The target is the methanogenesis regulatory protein FilR1 middle domain-containing protein from Halobacteriales.

Target sequence: MEQHQSLIKYVLRSGARTAVLQAIVDGDETTQALLNRNLASESAVYNALTELENRGLIYSPRAKRWAPTGTGSVVCDLVREQRETEQALAIDADYWQRHDTAALPSTDVFRIADLVDATVVRATDTRPSQAVREIERRLETTTSASVIAPIFNERFSDALLDGLDDSGKSRLILGTNVLDSLLEEPSIPMNDELEVRVANVSFALTVTDDSLLLSLPLLDGSYDAGTELIADSERAHRRGTKLFEHVWNDAEPVADYIESLDDTVA

Starting nanobody, numbered sequentially along the chain: EVQLVESGGGLVQPGGSLTLSCAASGFTFSKYIMAWYRQAPGKKRELVAFILTPDWIYYMDSVKGRFTISRDNAKNSVYLQMNSLRAEDTAVYYCAAIKSGEPRKSWGQGTLVTVSS

Folding the sequences together gives this model.
């Protein structure tokens, strides 16, 4: 029955097995390269190589060289995602207990593991605007932004507009329930530097030149202006960009949305 | 309650000009998107233009460069200046008021524009 146990558990139960498998998948092909990494004691590295090979996760194409099998690559990806997801959740457990992750689209373009390096910025009694101020600062310093706004925030629109004037093209998705904010004076001007679409969204997203900012709704569905997830890694930025594109591709230009509001009974 | 009253329709020769007006009452005019629609005999009602602000205006392709929509929030009015009129512009023109999040548009009763030699 040993052969029917989880390969993921088998790898995770040993720090040496986990580290050696990941190093081989990442391109450290020789036994000497693995030993030079100080992943574990020399004997633990040799034992891990034997154990991983016996389970069919790695193979030796030449003496003292190692490569992952197809099984080994898949298992490594799952182990990494699990560890990174647990790390992201552990950074701020209170945040994840109070916010609705179901607000994110059911898709593979963005995963909680992509937030492994994120931090949470919170309002406090003495700094009640801390989260909003951080978003403003990043919008004011970026050349372009991709923004999902489920609620209207004048400080965001002012910061976004201040950042439009040089070279970047920005895109904005407005929640359908806040479209009337475009009627306020001063309004968000439509120009070649800002393209606007509408969609039914419940989370806020800002993707700048190098950062991802995310605000999930609370479990009751309400917007939480008091917190912001911020990630500055290349990975988070790339995956946040894909998340924006996913929503953007389904969002409607304003004229198309206006057309959908016919006399037809709801 | 929302009331929209169109005026300014009539008979005009091809190449001529006409200005439509729509007077609004019963709501906070500045909070609504204002639009002109038209319906030719036997055809579906179609969006001609809408205006949120002077900086955010839409025109259908066939009227771009010939028609100009504007609004005056102080007078609760929206206008459609129609120049270089063509026979295919013949229709009943309707003023519409649109509020975000509401599934129904509010409509006027329409004003007839006939472009005929």
């Amino acid at each position: 029955m040993e052969q029917h146990q989880s390969l993921i558990k088998y790898v995770l139960r040993s720090g040496a097995r986990t580290a050696v498998l990941q190093a081989i998948v990442d391109g450290d092909e020789t036994t000497q390269a693995l030993l030079n990494r100080n992943l574990a004691s020399e004997s633990a590295v040799y034992n891990a190589l034997t154990e991983l090979e016996n389970r069919g996760l790695i193979y030796s194409p030449r003496a003292k060289r190692w490569a992952p099998t197809g099984t080994g690559s898949v298992v490594c990806d799952l182990v990494r995602e699990q560890r990174e997801t647990e790390q992201a959740l552990a950074i701020d457990a209170d945040y994840w207990q109070r916010h609705d992750t179901a607000a994110l689209p059911s898709t593979d373009v963005f995963r909680i593991a992509d937030l492994v390096d994120a931090t949470v910025v919170r309002a406090t009694d003495t700094r009640p605007s801390q989260a909003v101020r951080e978003i403003e600062r990043r919008l004011e310093t970026t050349t372009s932004a991709s923004v999902i706004a489920p609620i209207f925030n004048e400080r965001f629109s002012d910061a976004l507009l201040d950042g439009l004037d040089d070279s970047g093209k920005s895109r904005l998705i407005l929640g359908t329930n806040v479209l009337d904010s475009l009627l306020e004076e001063p309004s968000i001007p439509m120009n070649d530097e800002l393209e606007v679409r509408v969609a039914n969204v419940s989370f806020a997203l800002t993707v700048t030149d190098d950062s991802l900012l995310l605000s999930l709704p609370l479990l009751d569905g309400s917007y939480d202006a008091g917190t912001e997830l911020i990630a500055d890694s290349e990975r988070a930025h790339r995956r946040g960009t894909k998340l924006f594109e996913h929503v953007w591709n389904d969002a409607e230009p304003v004229a198309d949305y206006i057309e959908s509001l016919d006399d037809t009974v709801a | 309650e929302v009331q929209l009253v169109e005026s300014g329709g009539g008979l005009v020769q091809p190449g001529g000009s006409l200005t439509l007006s729509c007077a609004a009452s019963g709501f906070t005019f500045s909070k609504y998107i204002m639009a002109w629609y038209r319906q030719a005999p036997g055809k579906k009602r179609e969006l001609v233009a809408f205006i949120l602000t002077p900086d955010w205006i839409y025109y259908m392709d066939s009227v771009k460069g010939r028609f100009t929509i504007s609004r005056d929030n102080a007078k609760n009015s929206v206008y459609l200046q129609m120049n270089s009129l063509r026979a295919e512009d013949t229709a009943v023109y309707y003023c519409a008021a649109i509020k975000s999040g509401e599934p129904r548009k509010s409509w006027g009763q329409g004003t007839l524009v006939t472009v005929s030699s």

All structures and binding outcomes here are a model's predictions, and none has been measured.

## Trial 1: Pro103

The binder mutation p.Pro103Trp ranks better and is carried forward. In CDR3, proline only grazes target Leu261 and Asp262, whereas tryptophan lies against target Leu179, Tyr257, Ile258 and Leu261. Covering this hydrophobic patch plausibly explains the gain.

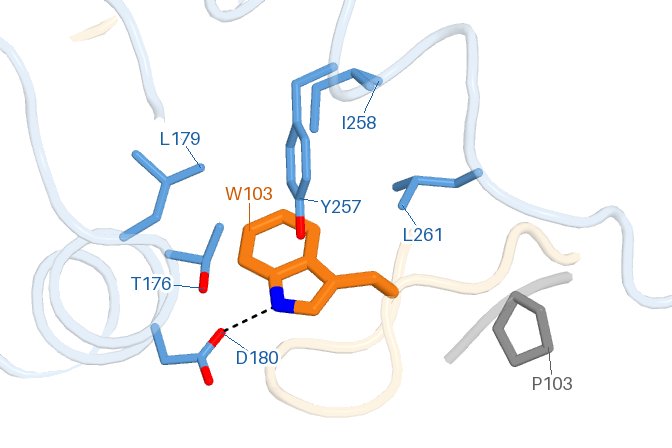
The p.Pro103Trp site near target Leu179, Tyr257, Ile258 and Leu261 (blue), with the old side chain (gray) overlaid on the pose of the new (orange). These views use one predicted model apiece and draw its polar contacts as dashes; the text goes by what most predictions agree on, which may be fewer bonds.

## Trial 2: Gly101

With p.Gly101Asn the ranking hardly moves, so glycine stays. Asparagine keeps this CDR3 position's backbone hydrogen bond to target Asp180 and adds another through its side chain. Binder Lys105 meanwhile loses a salt bridge to target Asp263, which may offset the addition.

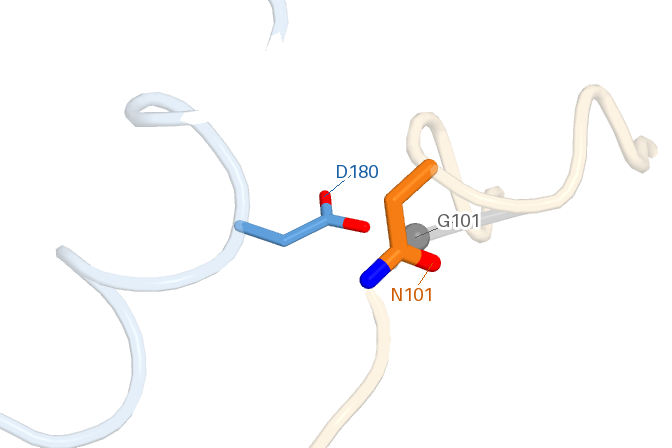
The mutation p.Gly101Asn beside target Asp180.

## Trial 3: Ser30, Tyr58 and Gly101

The combination p.Ser30Glu + p.Tyr58His + p.Gly101His ranks worse and is dropped. Glu30 in CDR1 finds no lasting partner, and His58 in CDR2 touches target Ala255 as tyrosine does. His101 loses the backbone hydrogen bond to target Asp180, a possible cause that this trial does not isolate.

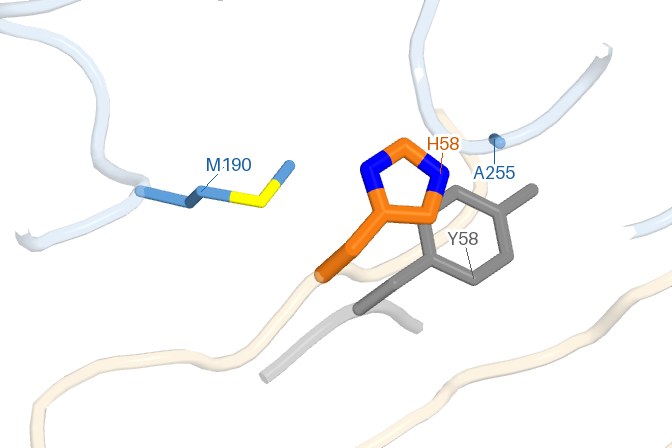
The mutation p.Tyr58His with target Met190 and Ala255.

## Trial 4: Phe50, Tyr58 and Ile98

By the model, p.Phe50Lys + p.Tyr58Trp + p.Ile98Val is far less likely to bind, and it is discarded. The variant cannot be placed reliably, so its contacts are unknown. In the best design so far, Phe50 of CDR2 covers target Val254, Ala255 and Ile258. A charge would probably suit that nonpolar surface poorly, though the other mutations may contribute.

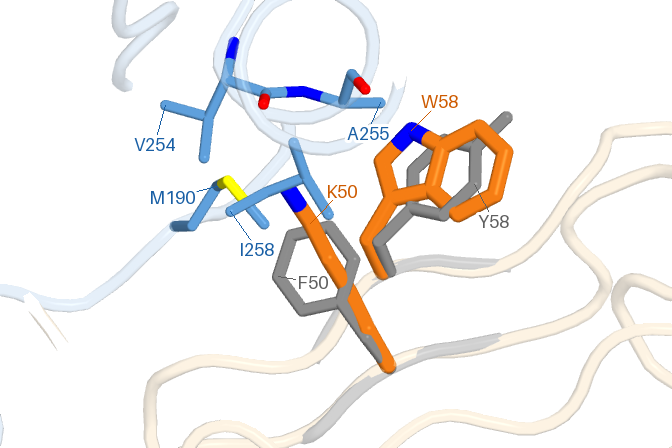
The mutations p.Phe50Lys + p.Tyr58Trp, laid onto the earlier pose, near target Met190, Val254, Ala255 and Ile258.

## Trial 5: Phe50

On its own, p.Phe50Asn ranks far worse, and phenylalanine stays. Again no dependable pose emerges. Exchanging this ring for a small polar amide is enough to cause the fall, suggesting that its hydrophobic contact with the target helix anchors the interface.

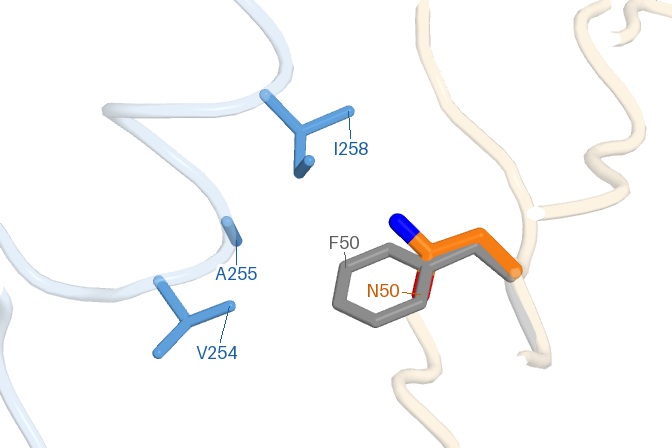
The mutation p.Phe50Asn, laid onto the earlier pose, beside target Val254, Ala255 and Ile258.

## Trial 6: Asp55, Ser100 and Gly101

The variant p.Asp55Met + p.Ser100His + p.Gly101Lys ranks worse and is set aside. Met55 adds contact with target Ser187 and Pro189, and His100 reaches target Leu179, Leu183, Tyr257 and Leu261. However, Lys101 gives up the backbone hydrogen bond to target Asp180, and binder Lys105 loses its bond to the backbone of target Leu261. The extra packing apparently fails to compensate.

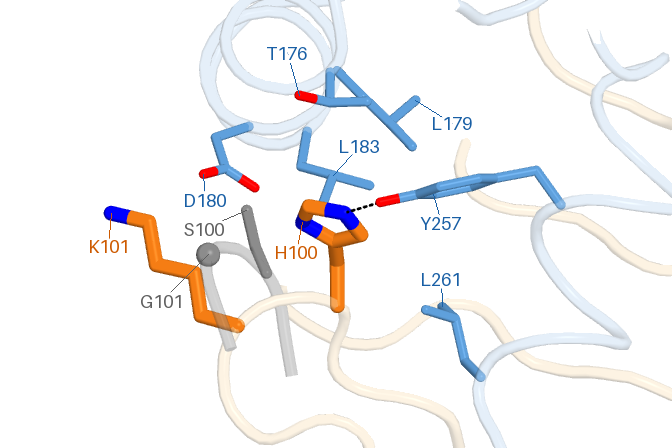
The mutations p.Ser100His + p.Gly101Lys among target Leu179, Asp180, Leu183, Tyr257 and Leu261.

## Trial 7: Trp103

Introducing p.Trp103Arg makes binding more likely, by the model, and gives the best design so far. Of tryptophan's hydrophobic partners, arginine keeps only target Leu261, but its backbone now hydrogen-bonds to that of target Asp262. Binder Ile98 settles against target Ile258, and binder Ser100 bonds to target Tyr257. The fit of the whole loop may thus matter more than a large ring here.

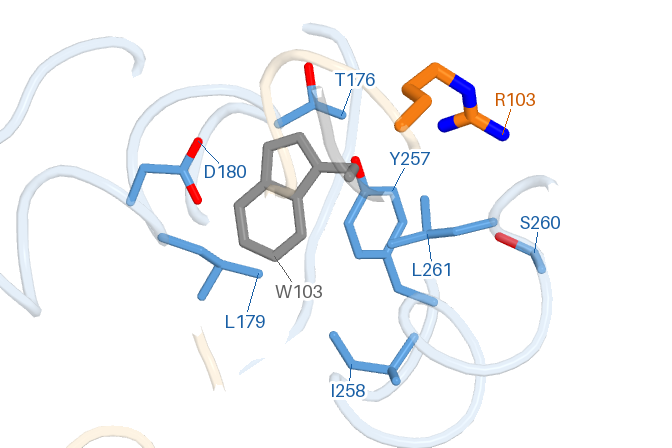
The mutation p.Trp103Arg near target Leu179, Tyr257, Ile258, Ser260 and Leu261.

## Trial 8: Arg104

The mutation p.Arg104Ser ranks about level and is not kept. Both residues merely brush target Leu261 and Asp262, consistent with a CDR3 side chain that contributes little.

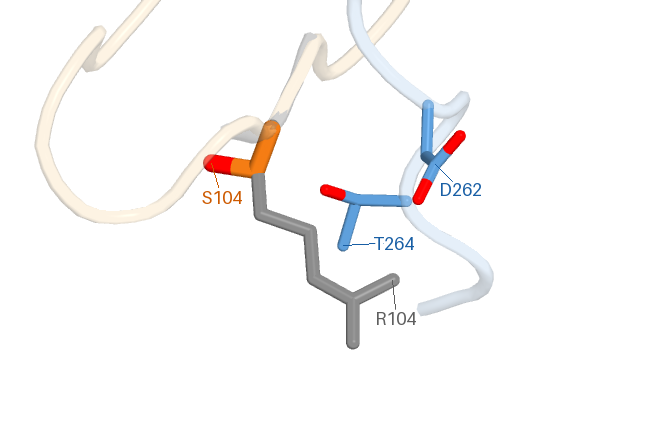
The mutation p.Arg104Ser beside target Asp262 and Thr264.

## Trial 9: Ser100

With p.Ser100Tyr the design ranks far worse, so serine remains. Serine sits against target Leu179 and hydrogen-bonds to target Thr176, Asp180 and Tyr257. The variant has no trustworthy pose, but a bulky ring probably cannot fit within this polar network.

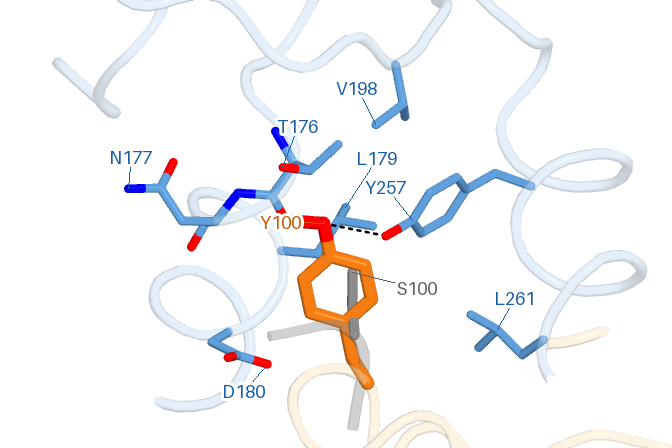
The mutation p.Ser100Tyr among target Thr176, Leu179, Asp180 and Tyr257.

## Trial 10: Pro54, Asp55 and Trp56

In CDR2, p.Pro54Glu + p.Asp55Arg + p.Trp56Phe ranks better, and all three are carried forward. Position 54 makes no stable contact before or after. Arg55, like aspartate, touches target Pro189 and pairs backbone to backbone with target Met190. Phe56 retains target Leu182, Met190 and Val196 while trading Leu174 for Val254. The smaller ring may suit this hydrophobic pocket, but no single mutation can take the credit.

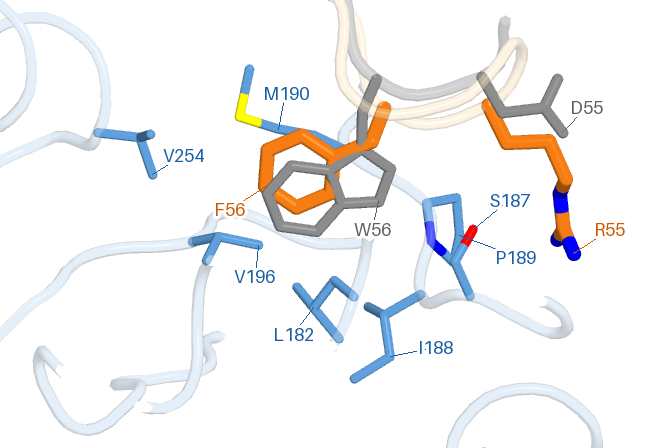
The mutations p.Asp55Arg + p.Trp56Phe with target Leu182, Pro189, Met190, Val196 and Val254.

## Trial 11: Gly101

Predicted binding is essentially unchanged by p.Gly101Thr, and glycine is retained. Threonine preserves the backbone hydrogen bond to target Asp180, adds a side-chain bond to it and touches target Asn177. As with asparagine, extra polar contact brings no evident benefit.

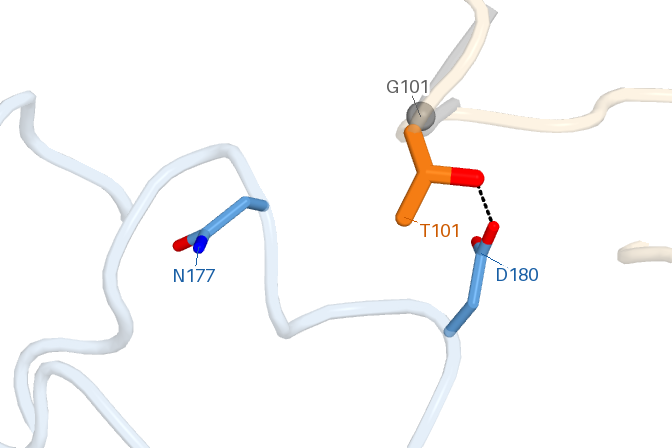
The mutation p.Gly101Thr beside target Asn177 and Asp180.

## Trial 12: Tyr58

The design bearing p.Tyr58Leu ranks worse and is dropped. Leucine keeps the contact with target Ala255 and adds Met190, but binder Phe56 parts from target Val254. Tyrosine may therefore help to seat its aromatic neighbour.

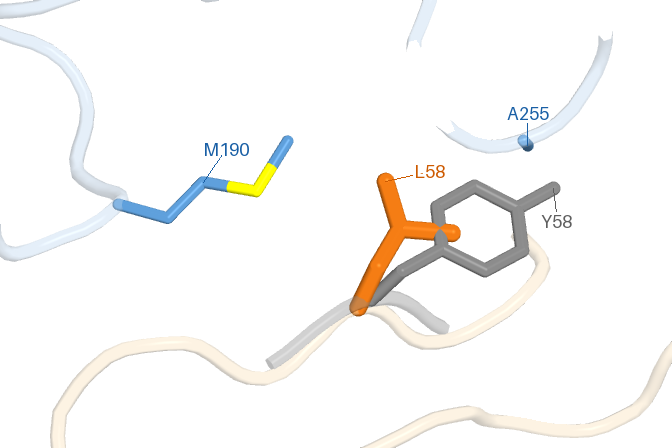
The mutation p.Tyr58Leu with target Met190 and Ala255.

## Trial 13: Phe56

The model finds p.Phe56Met less likely to bind, so phenylalanine stays. Methionine still meets target Leu182 and Met190 but misses Val196 and Val254. A flexible chain seems to fill this pocket less well than a ring, since both phenylalanine and tryptophan reach target Val196.

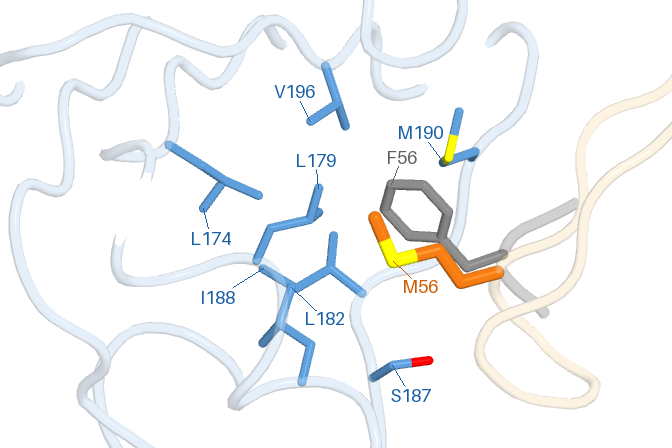
The mutation p.Phe56Met near target Leu182, Met190 and Val196.

## Trial 14: Arg55

After p.Arg55Trp the ranking is much the same, and arginine is kept. Contact with target Pro189 and the backbone bond to target Met190 both persist, suggesting that this position works mainly through its main chain.

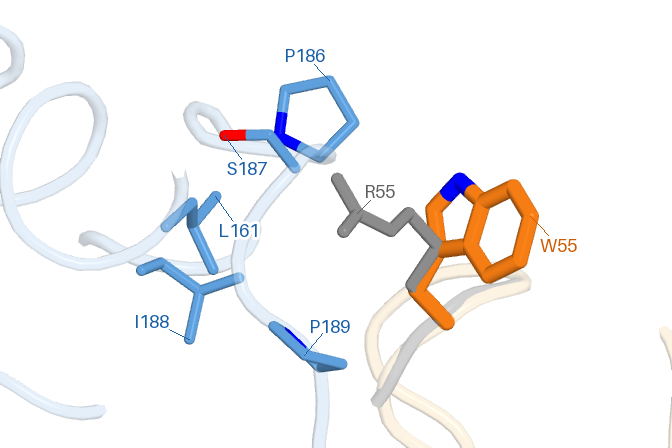
The mutation p.Arg55Trp alongside target Ser187, Ile188 and Pro189.

## Trial 15: Thr53, Arg55 and Ser106

Together, p.Thr53Gly + p.Arg55Val + p.Ser106Phe rank far worse and are discarded. Gly53 loses most of threonine's contact with target Leu183. Val55 touches target Ser187 instead of Pro189 and lacks the backbone bond to target Met190, while Phe106 gains contact with target Thr264. A dislodged CDR2 is a reasonable explanation, though the three effects cannot be separated.

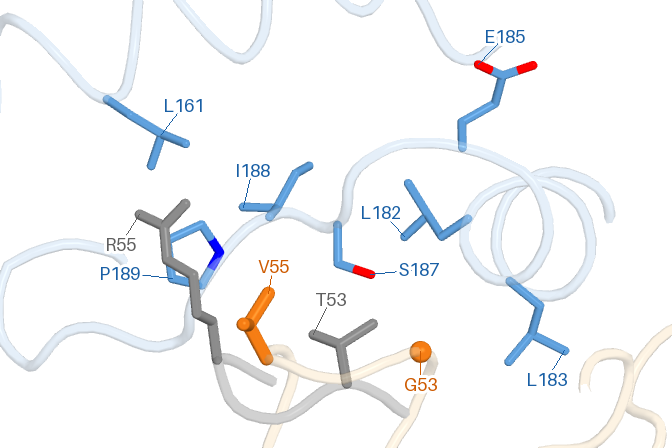
The mutations p.Thr53Gly + p.Arg55Val near target Leu183, Ser187 and Pro189.

## The resulting design

The overall best comes from trial 10 and carries p.Pro54Glu + p.Asp55Arg + p.Trp56Phe + p.Pro103Arg. It ranks far better than the starting nanobody, and its interface is predicted with moderate confidence.

Final sequence: EVQLVESGGGLVQPGGSLTLSCAASGFTFSKYIMAWYRQAPGKKRELVAFILTERFIYYMDSVKGRFTISRDNAKNSVYLQMNSLRAEDTAVYYCAAIKSGERRKSWGQGTLVTVSS

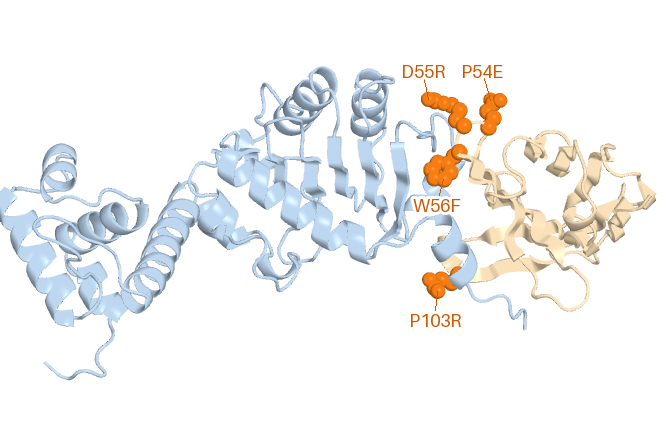
The whole complex, with the target pale blue, the binder pale orange and side chains that differ from the start as orange spheres.

The predictions favor a binder with an aromatic core: Phe50 on target Val254, Ala255 and Ile258, Phe56 among target Leu182, Met190, Val196 and Val254, and Tyr58 on target Ala255. In CDR3 they favor a small polar residue at 100 and a backbone at 101 that can hydrogen-bond to target Asp180, as with glycine, asparagine or threonine. At 103, arginine, lying on target Leu261 and pairing with the backbone of target Asp262, outranks tryptophan, which outranks proline. Binder position 104 tolerates serine, and 55 accepts arginine or tryptophan, both preserving the backbone bond to target Met190.

The changes to avoid, by the model, are a polar residue at 50, a bulky ring at 100, nonaromatic replacements at 56 or 58, and combinations that break the backbone hydrogen bonds to target Asp180 or Met190.